# Mutating a minibinder against a bacterial DUF5678 protein

The target is a bacterial DUF5678 domain-containing protein.

Target sequence: MLEKEFKYFVEHQQELVKKYEGKFIVLVEEELVGVYDTIEIAYTKSVEKYEPGTFFIQKCLPGKEAYTQTFNSRVIFA

Starting binder: SLREVARRAAEFIRYMVEVSEEKGMSPPALFSVDGIPLIVEIEIRPDMPDRLTIEPVGNISEEDARELLRLLEERLQ

In silico complex, binder last:
Amino acid sequence: MLEKEFKYFVEHQQELVKKYEGKFIVLVEEELVGVYDTIEIAYTKSVEKYEPGTFFIQKCLPGKEAYTQTFNSRVIFA
Amino acid sequence: SLREVARRAAEFIRYMVEVSEEKGMSPPALFSVDGIPLIVEIEIRPDMPDRLTIEPVGNISEEDARELLRLLEERLQ
């Protein structure tokens, strides 16, 4: 389920951010199918063309912006 | 069912967390499970638990959204 799309973003993150920083991109399989200003517009436009569950919407930000990091998921989840 | 939605969503969110811990964060993303769109953000924090924000959106009742979040919390502990 959408692991391919998320992995594609992670693998190409620097390139995608260089072009689309701050935008919301829409990924289907391993293809960029749309770029939008807000997550709401990205969702609305994507459901017009694709079945829910087949597209992944991702804000393009650098992975390194959050270098205040730890690895501790044992306490609390959302 | 919301239980199956929670199971599938938690599985993918757990994968996103594992990858995000390697890369430092996951900016907000949206994906759908059985027609229920979820917005997910993962913040990896130094010396503190990861912050995982999950928001069911779209045409879902508040009652169902609350139950879905409860089920997700149970699975993602």

All structures and outcomes here are computed predictions, plausible but untested by experiment.

## Trial 1: Lys23Arg

How does the Lys23Arg variant bind compared with the starting design? It is predicted to bind more tightly and becomes the current lead. Both side chains reach from the binder's first helix to target Val10, but the pose shifts and Arg23 adds a backbone hydrogen bond with target Lys64. Arginine may therefore help indirectly, by repositioning the helix.

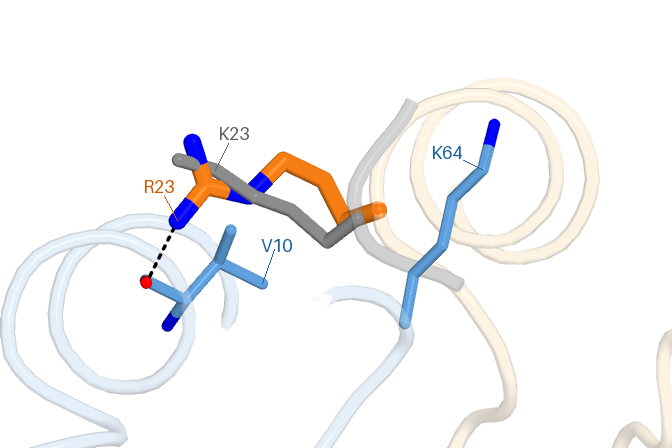
Lys23Arg by target Val10 and Lys64, with the old side chain gray, the new orange and target residues blue. Only one of the repeated predictions is pictured each time, with dashes for its possible hydrogen bonds; a bond that most other predictions lack is treated as absent in the text.

## Trial 2: Pro28Glu

Does Pro28Glu impair binding? Yes, severely in the prediction. Pro28, in the binder's first strand, rests against target Lys59 and makes backbone hydrogen bonds with it and Gln58. The variant cannot be placed reliably, so contacts offer no explanation.

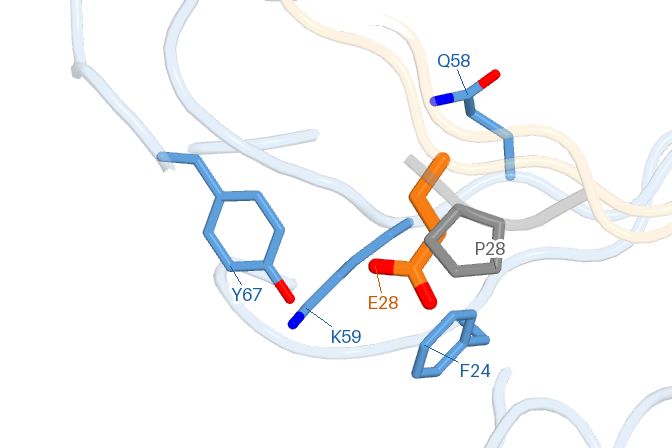
Pro28Glu near target Phe24, Gln58 and Lys59.

## Trial 3: Met16Glu, Arg23Glu, Pro27Thr

Are Met16Glu, Arg23Glu and Pro27Thr a good idea? No, predicted binding plummets. In the lead, Met16 touches target Phe6, Arg23 target Val10, and Pro27 target Lys59 and Leu61. No convincing complex forms, perhaps because carboxylates suit those nonpolar helix contacts poorly.

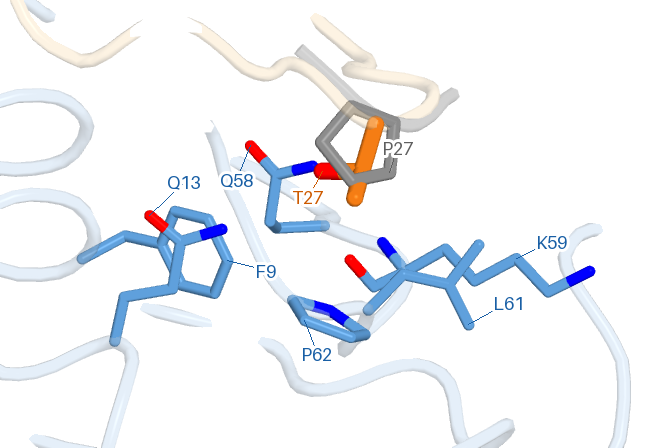
Pro27Thr overlaid on the earlier pose, near target Gln58, Lys59 and Leu61.

## Trial 4: Tyr15Leu

How does Tyr15Leu compare with the current lead? It is expected to bind far more weakly, with no dependable pose. Binder Tyr15 lies against target Glu3 and Phe6, and leucine probably cannot replace its broad aromatic face.

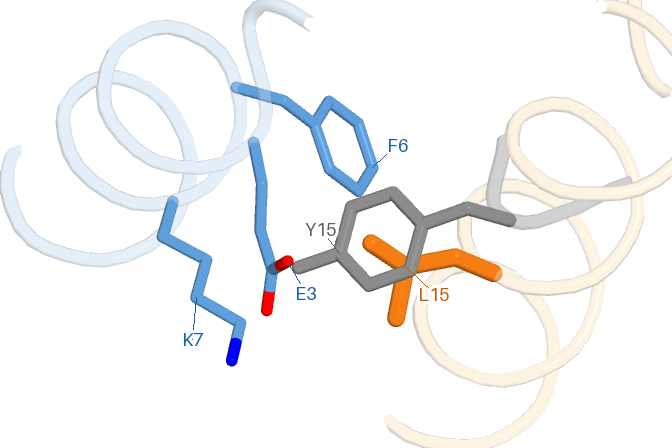
Tyr15Leu beside target Glu3, Phe6 and Lys7.

## Trial 5: Arg23Val, Phe31Trp, Pro46Tyr

Do Arg23Val, Phe31Trp and Pro46Tyr hurt binding? Yes, modelled binding suffers badly and the placement becomes uncertain. The lead's Arg23 contacts target Val10 and Lys64, its Phe31 meets target Met1 and Phe56, and its loop residue Pro46 grazes target Tyr67 and Phe71. Valine may be too short or tryptophan too bulky, but their effects are inseparable here.

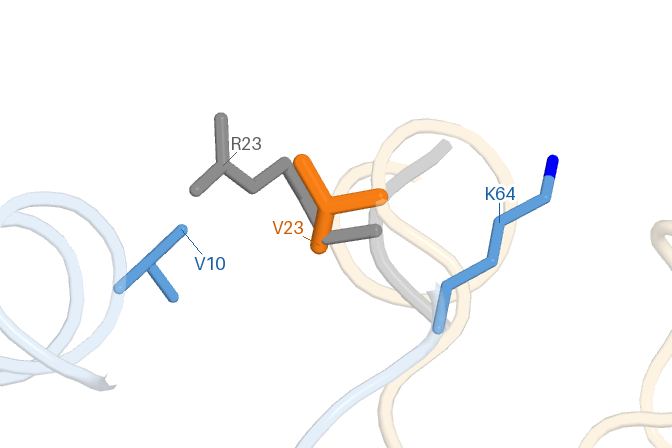
Arg23Val overlaid on the earlier pose, near target Val10 and Lys64.

## Trial 6: Pro27Val, Pro28Val, Leu30Phe

Are Pro27Val, Pro28Val and Leu30Phe worth making? No, computed affinity falls steeply. The binder shifts, and Val27 trades target Gln58, Lys59 and Leu61 for Phe6. Val28 keeps its backbone bond with target Lys59, while Phe30, like leucine, contacts target Ile39, Tyr43 and Ile57.

Binder Phe12 and Met25 gain contacts, but Ala29, Val33 and Pro37 lose target Gln58, Met1 and Tyr43, respectively. Those losses may outweigh the gains.

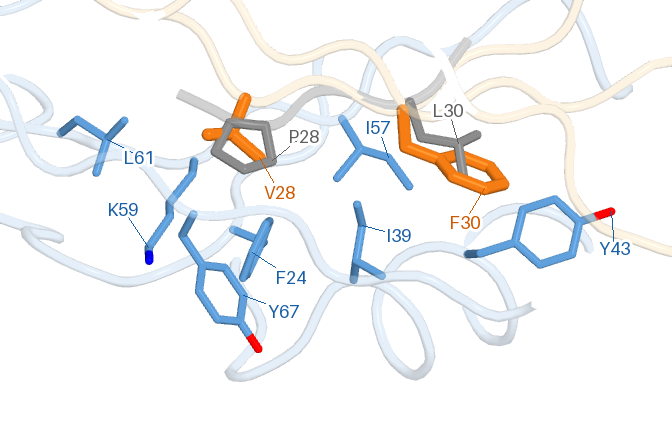
Leu30Phe and Pro28Val near target Ile39, Tyr43, Ile57 and Lys59, with the old binder overlaid on the new pose.

## Trial 7: Phe31Val

How does Phe31Val bind relative to the current lead? Much more weakly, the prediction says, and without a credible pose. Although valine suits strands, it is probably too small to fill the ring's place against target Met1 and Phe56.

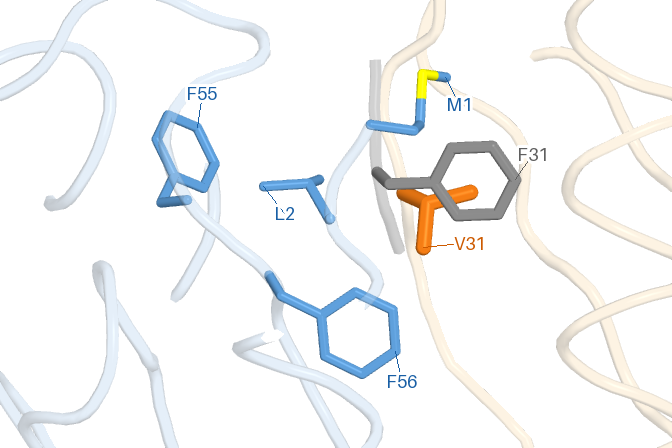
Phe31Val overlaid on the earlier pose, near target Met1 and Phe56.

## Trial 8: Met16Glu, Ser20Ala, Phe31Ala

Do Met16Glu, Ser20Ala and Phe31Ala weaken binding? Yes, a large loss is predicted, with no clear docking position. Binder Ser20 only brushes target Phe6. The likelier cause is losing hydrophobic packing, from Met16 on that same ring and Phe31 on target Met1 and Phe56.

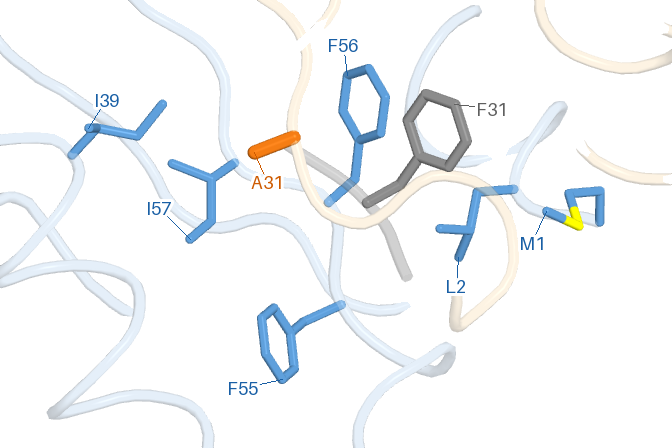
Phe31Ala overlaid on the earlier pose, near target Met1, Leu2 and Phe56.

## Trial 9: Pro27Val, Pro28Glu, Asp50Pro

Are Pro27Val, Pro28Glu and Asp50Pro a good idea? Yes, predicted affinity rises, and all three join the current lead. Glu28 keeps the backbone bond with target Lys59, adds a salt bridge to it and touches target Phe24. As the pose shifts, binder Val27, Phe12 and Met25 gather on target Phe6, with Met25 also reaching Phe9. The hydrogen bonds to target Gln58 and Lys64 disappear, and binder loop position 50 still has no lasting contact.

Pro28Glu fares badly alone, as does Pro27Val in trial 6, so context matters. Perhaps valine lets the strand settle where glutamate can pair with the lysine, though Pro50 could also contribute.

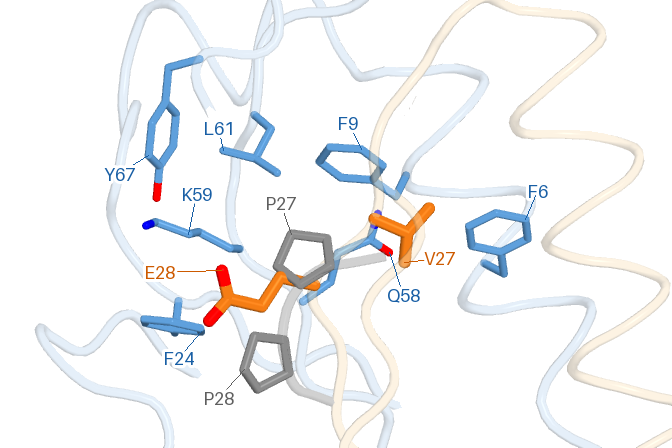
Pro28Glu and Pro27Val among target Phe6, Phe24 and Lys59.

## Trial 10: Arg8Leu, Phe12Tyr, Glu28Asp

How does a variant with Arg8Leu, Phe12Tyr and Glu28Asp compare? Its modelled binding is far weaker and its pose unresolved. The lead's Arg8 touches target Met1, and its Phe12 nestles among target Met1, Leu2, Glu3, Phe6 and Phe56. A hydroxyl may be costly in that largely nonpolar site, or the shorter aspartate may reach target Lys59 poorly.

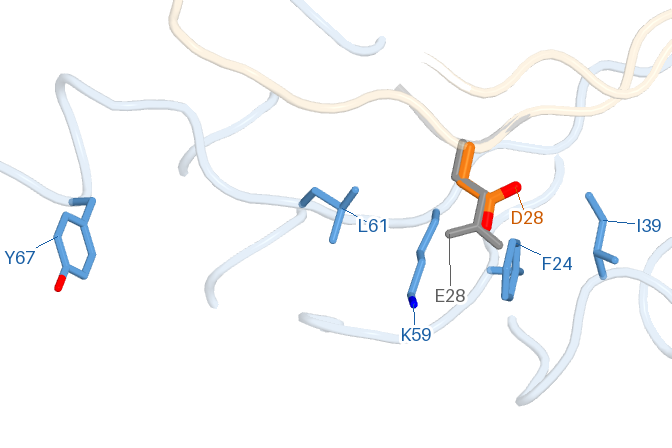
Glu28Asp near target Phe24 and Lys59.

## Trial 11: Pro46Glu

Does Pro46Glu impair binding? No, predicted binding stays about level, and the current lead is kept. Neither residue holds a contact with the target from this binder loop, which may be why the charge is tolerated.

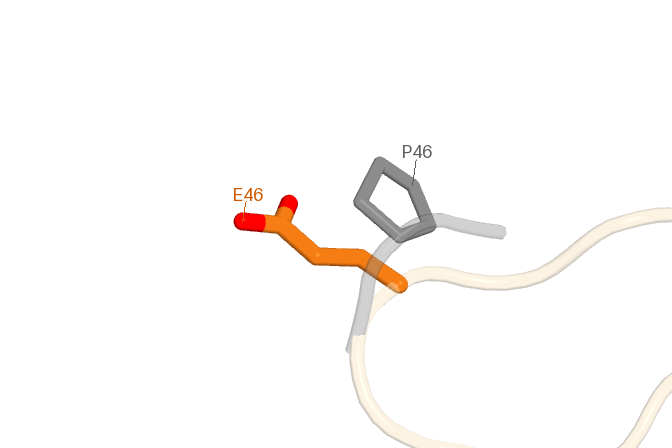
Pro46Glu, with no target residue near enough to draw.

## Trial 12: Val27Ala, Glu41Pro, Glu55Ala

Do Val27Ala, Glu41Pro and Glu55Ala pay off? No, expected binding drops sharply, leaving no trustworthy pose. The alanines trim side chains that touch target Phe6 and Val75, respectively. Binder Glu41 has no regular target partner, but proline lacks a backbone amide hydrogen and could disrupt the second strand.

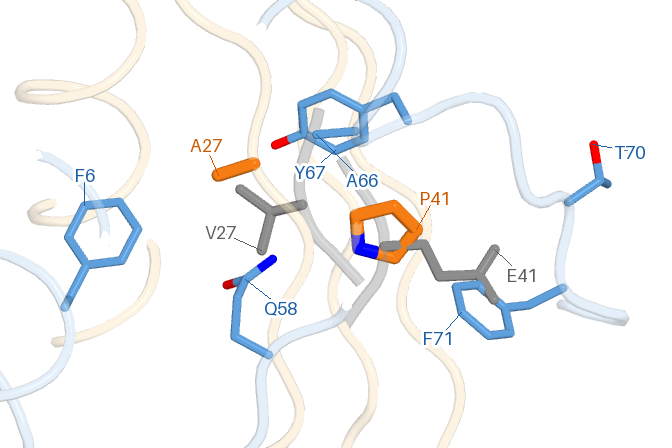
Val27Ala and Glu41Pro with target Phe6, Gln58, Tyr67 and Phe71.

## Trial 13: Leu30Phe, Phe31Val, Ser61Met

How does the binder fare with Leu30Phe, Phe31Val and Ser61Met? It is predicted to bind much more weakly, in no definite arrangement. The lead's Leu30 sits on target Ile39, Tyr43 and Ile57, and its Phe31 now meets target Leu2 and Phe56; its loop residue Ser61 lacks stable contacts. Phe31Val, damaging alone earlier, may be enough to explain this.

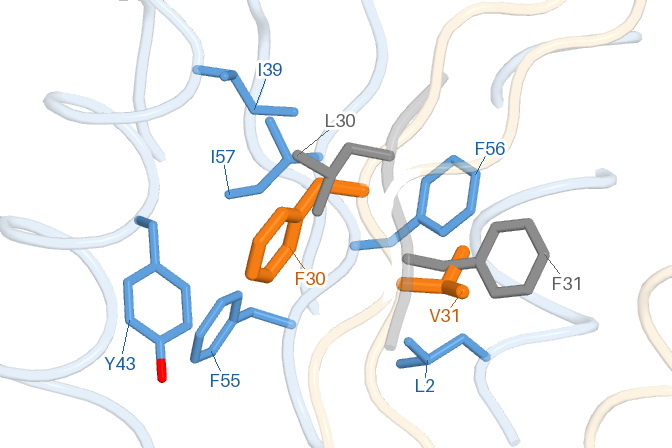
Leu30Phe and Phe31Val near target Leu2, Tyr43, Phe56 and Ile57.

## Trial 14: Tyr15Phe, Pro46Glu, Glu73Arg

Do Tyr15Phe, Pro46Glu and Glu73Arg harm binding? No, they improve it in the prediction and are all carried forward. The pose shifts, yet Phe15 retains tyrosine's contacts with target Glu3, Phe6 and Lys7, suggesting the hydroxyl is dispensable. Binder positions 46 and 73, the latter in the second helix, have no persistent target contact before or after, so the contacts leave the gain unexplained.

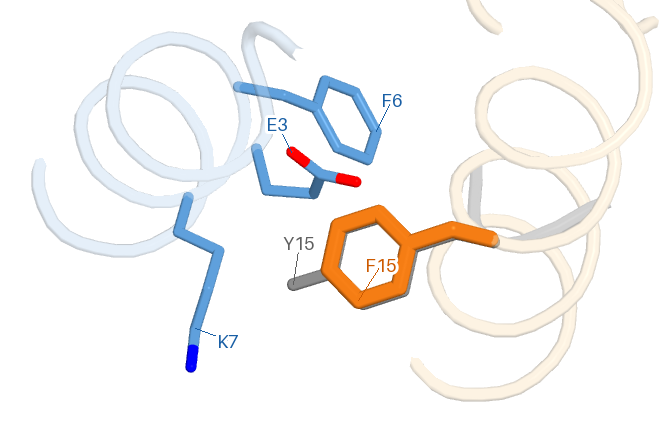
Tyr15Phe beside target Glu3, Phe6 and Lys7.

## Trial 15: Ala29Asn, Ile44Val, Val57Leu

Are Ala29Asn, Ile44Val and Val57Leu a good move? No, computed binding drops. Asn29 keeps alanine's contacts with target Phe56 and Gln58, and both it and binder Glu28 gain hydrogen bonds to Gln58. However, the binder shifts and its Met25 leaves target Phe6, so polar bonds may not repay lost packing. The two loop mutations make no steady contacts but could act indirectly.

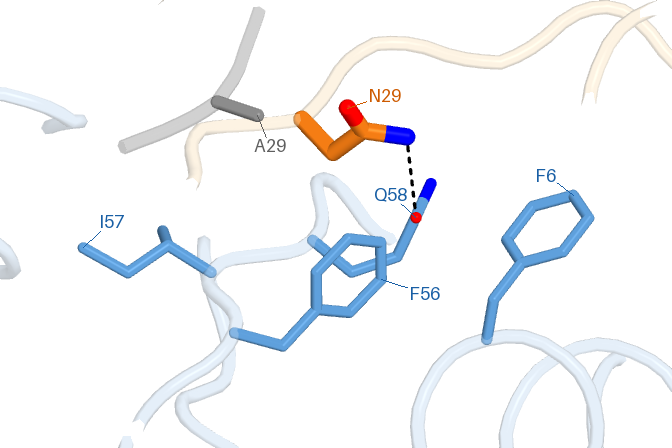
Ala29Asn near target Phe6, Phe56 and Gln58.

## Trial 16: Phe15Tyr, Ala29Thr, Arg70Ala

How does a variant with Phe15Tyr, Ala29Thr and Arg70Ala compare with the current lead? Its predicted binding is far weaker. Tyr15 keeps the same partners, and binder helix position 70 has no consistent ones either way. In the shifted pose, Thr29 holds target Phe56 but loses Gln58, and binder Met25 loses target Phe9. Branched threonine may crowd the strand, though no mutation is isolated.

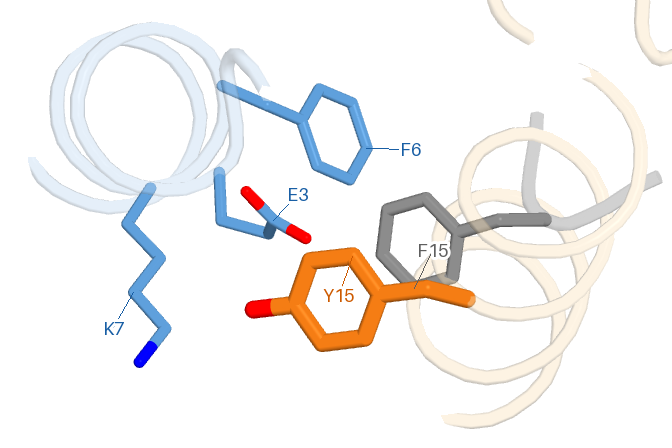
Phe15Tyr beside target Glu3, Phe6 and Lys7.

## The final design and what the target wants

The best design comes from trial 14 and is predicted to bind far better than the start. It carries Tyr15Phe, Lys23Arg, Pro27Val, Pro28Glu, Pro46Glu, Asp50Pro and Glu73Arg.

Final binder: SLREVARRAAEFIRFMVEVSEERGMSVEALFSVDGIPLIVEIEIREDMPPRLTIEPVGNISEEDARELLRLLRERLQ

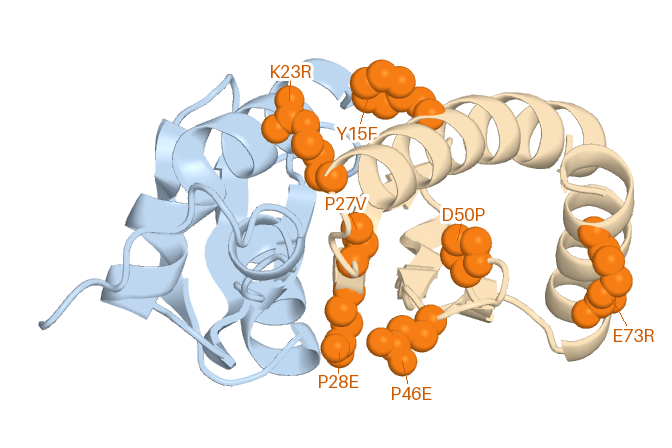
The final complex, with the target pale blue, the binder pale orange and mutated side chains as orange spheres.

The predictions favor a hydrophobic cover for target Phe6 and Phe56, built from binder Phe12, Phe15, Met16, Val19, Met25, Val27 and Phe31, with Arg23 against target Val10. The case for aromatic rings is clearest at binder positions 15 and 31, where single aliphatic replacements are very costly.

Along the binder's first strand, they favor backbone pairing with target Ile57 and Lys59, a small Ala29, and Leu30 against target Ile39 and Tyr43. Glu28 supplies a salt bridge to target Lys59, but is favored here only alongside Val27 and Pro50.

They argue against shrinking the aromatic anchors and, less certainly because those mutations come in groups, against charge at binder position 16, larger residues at 29 or 30, and proline within the second strand.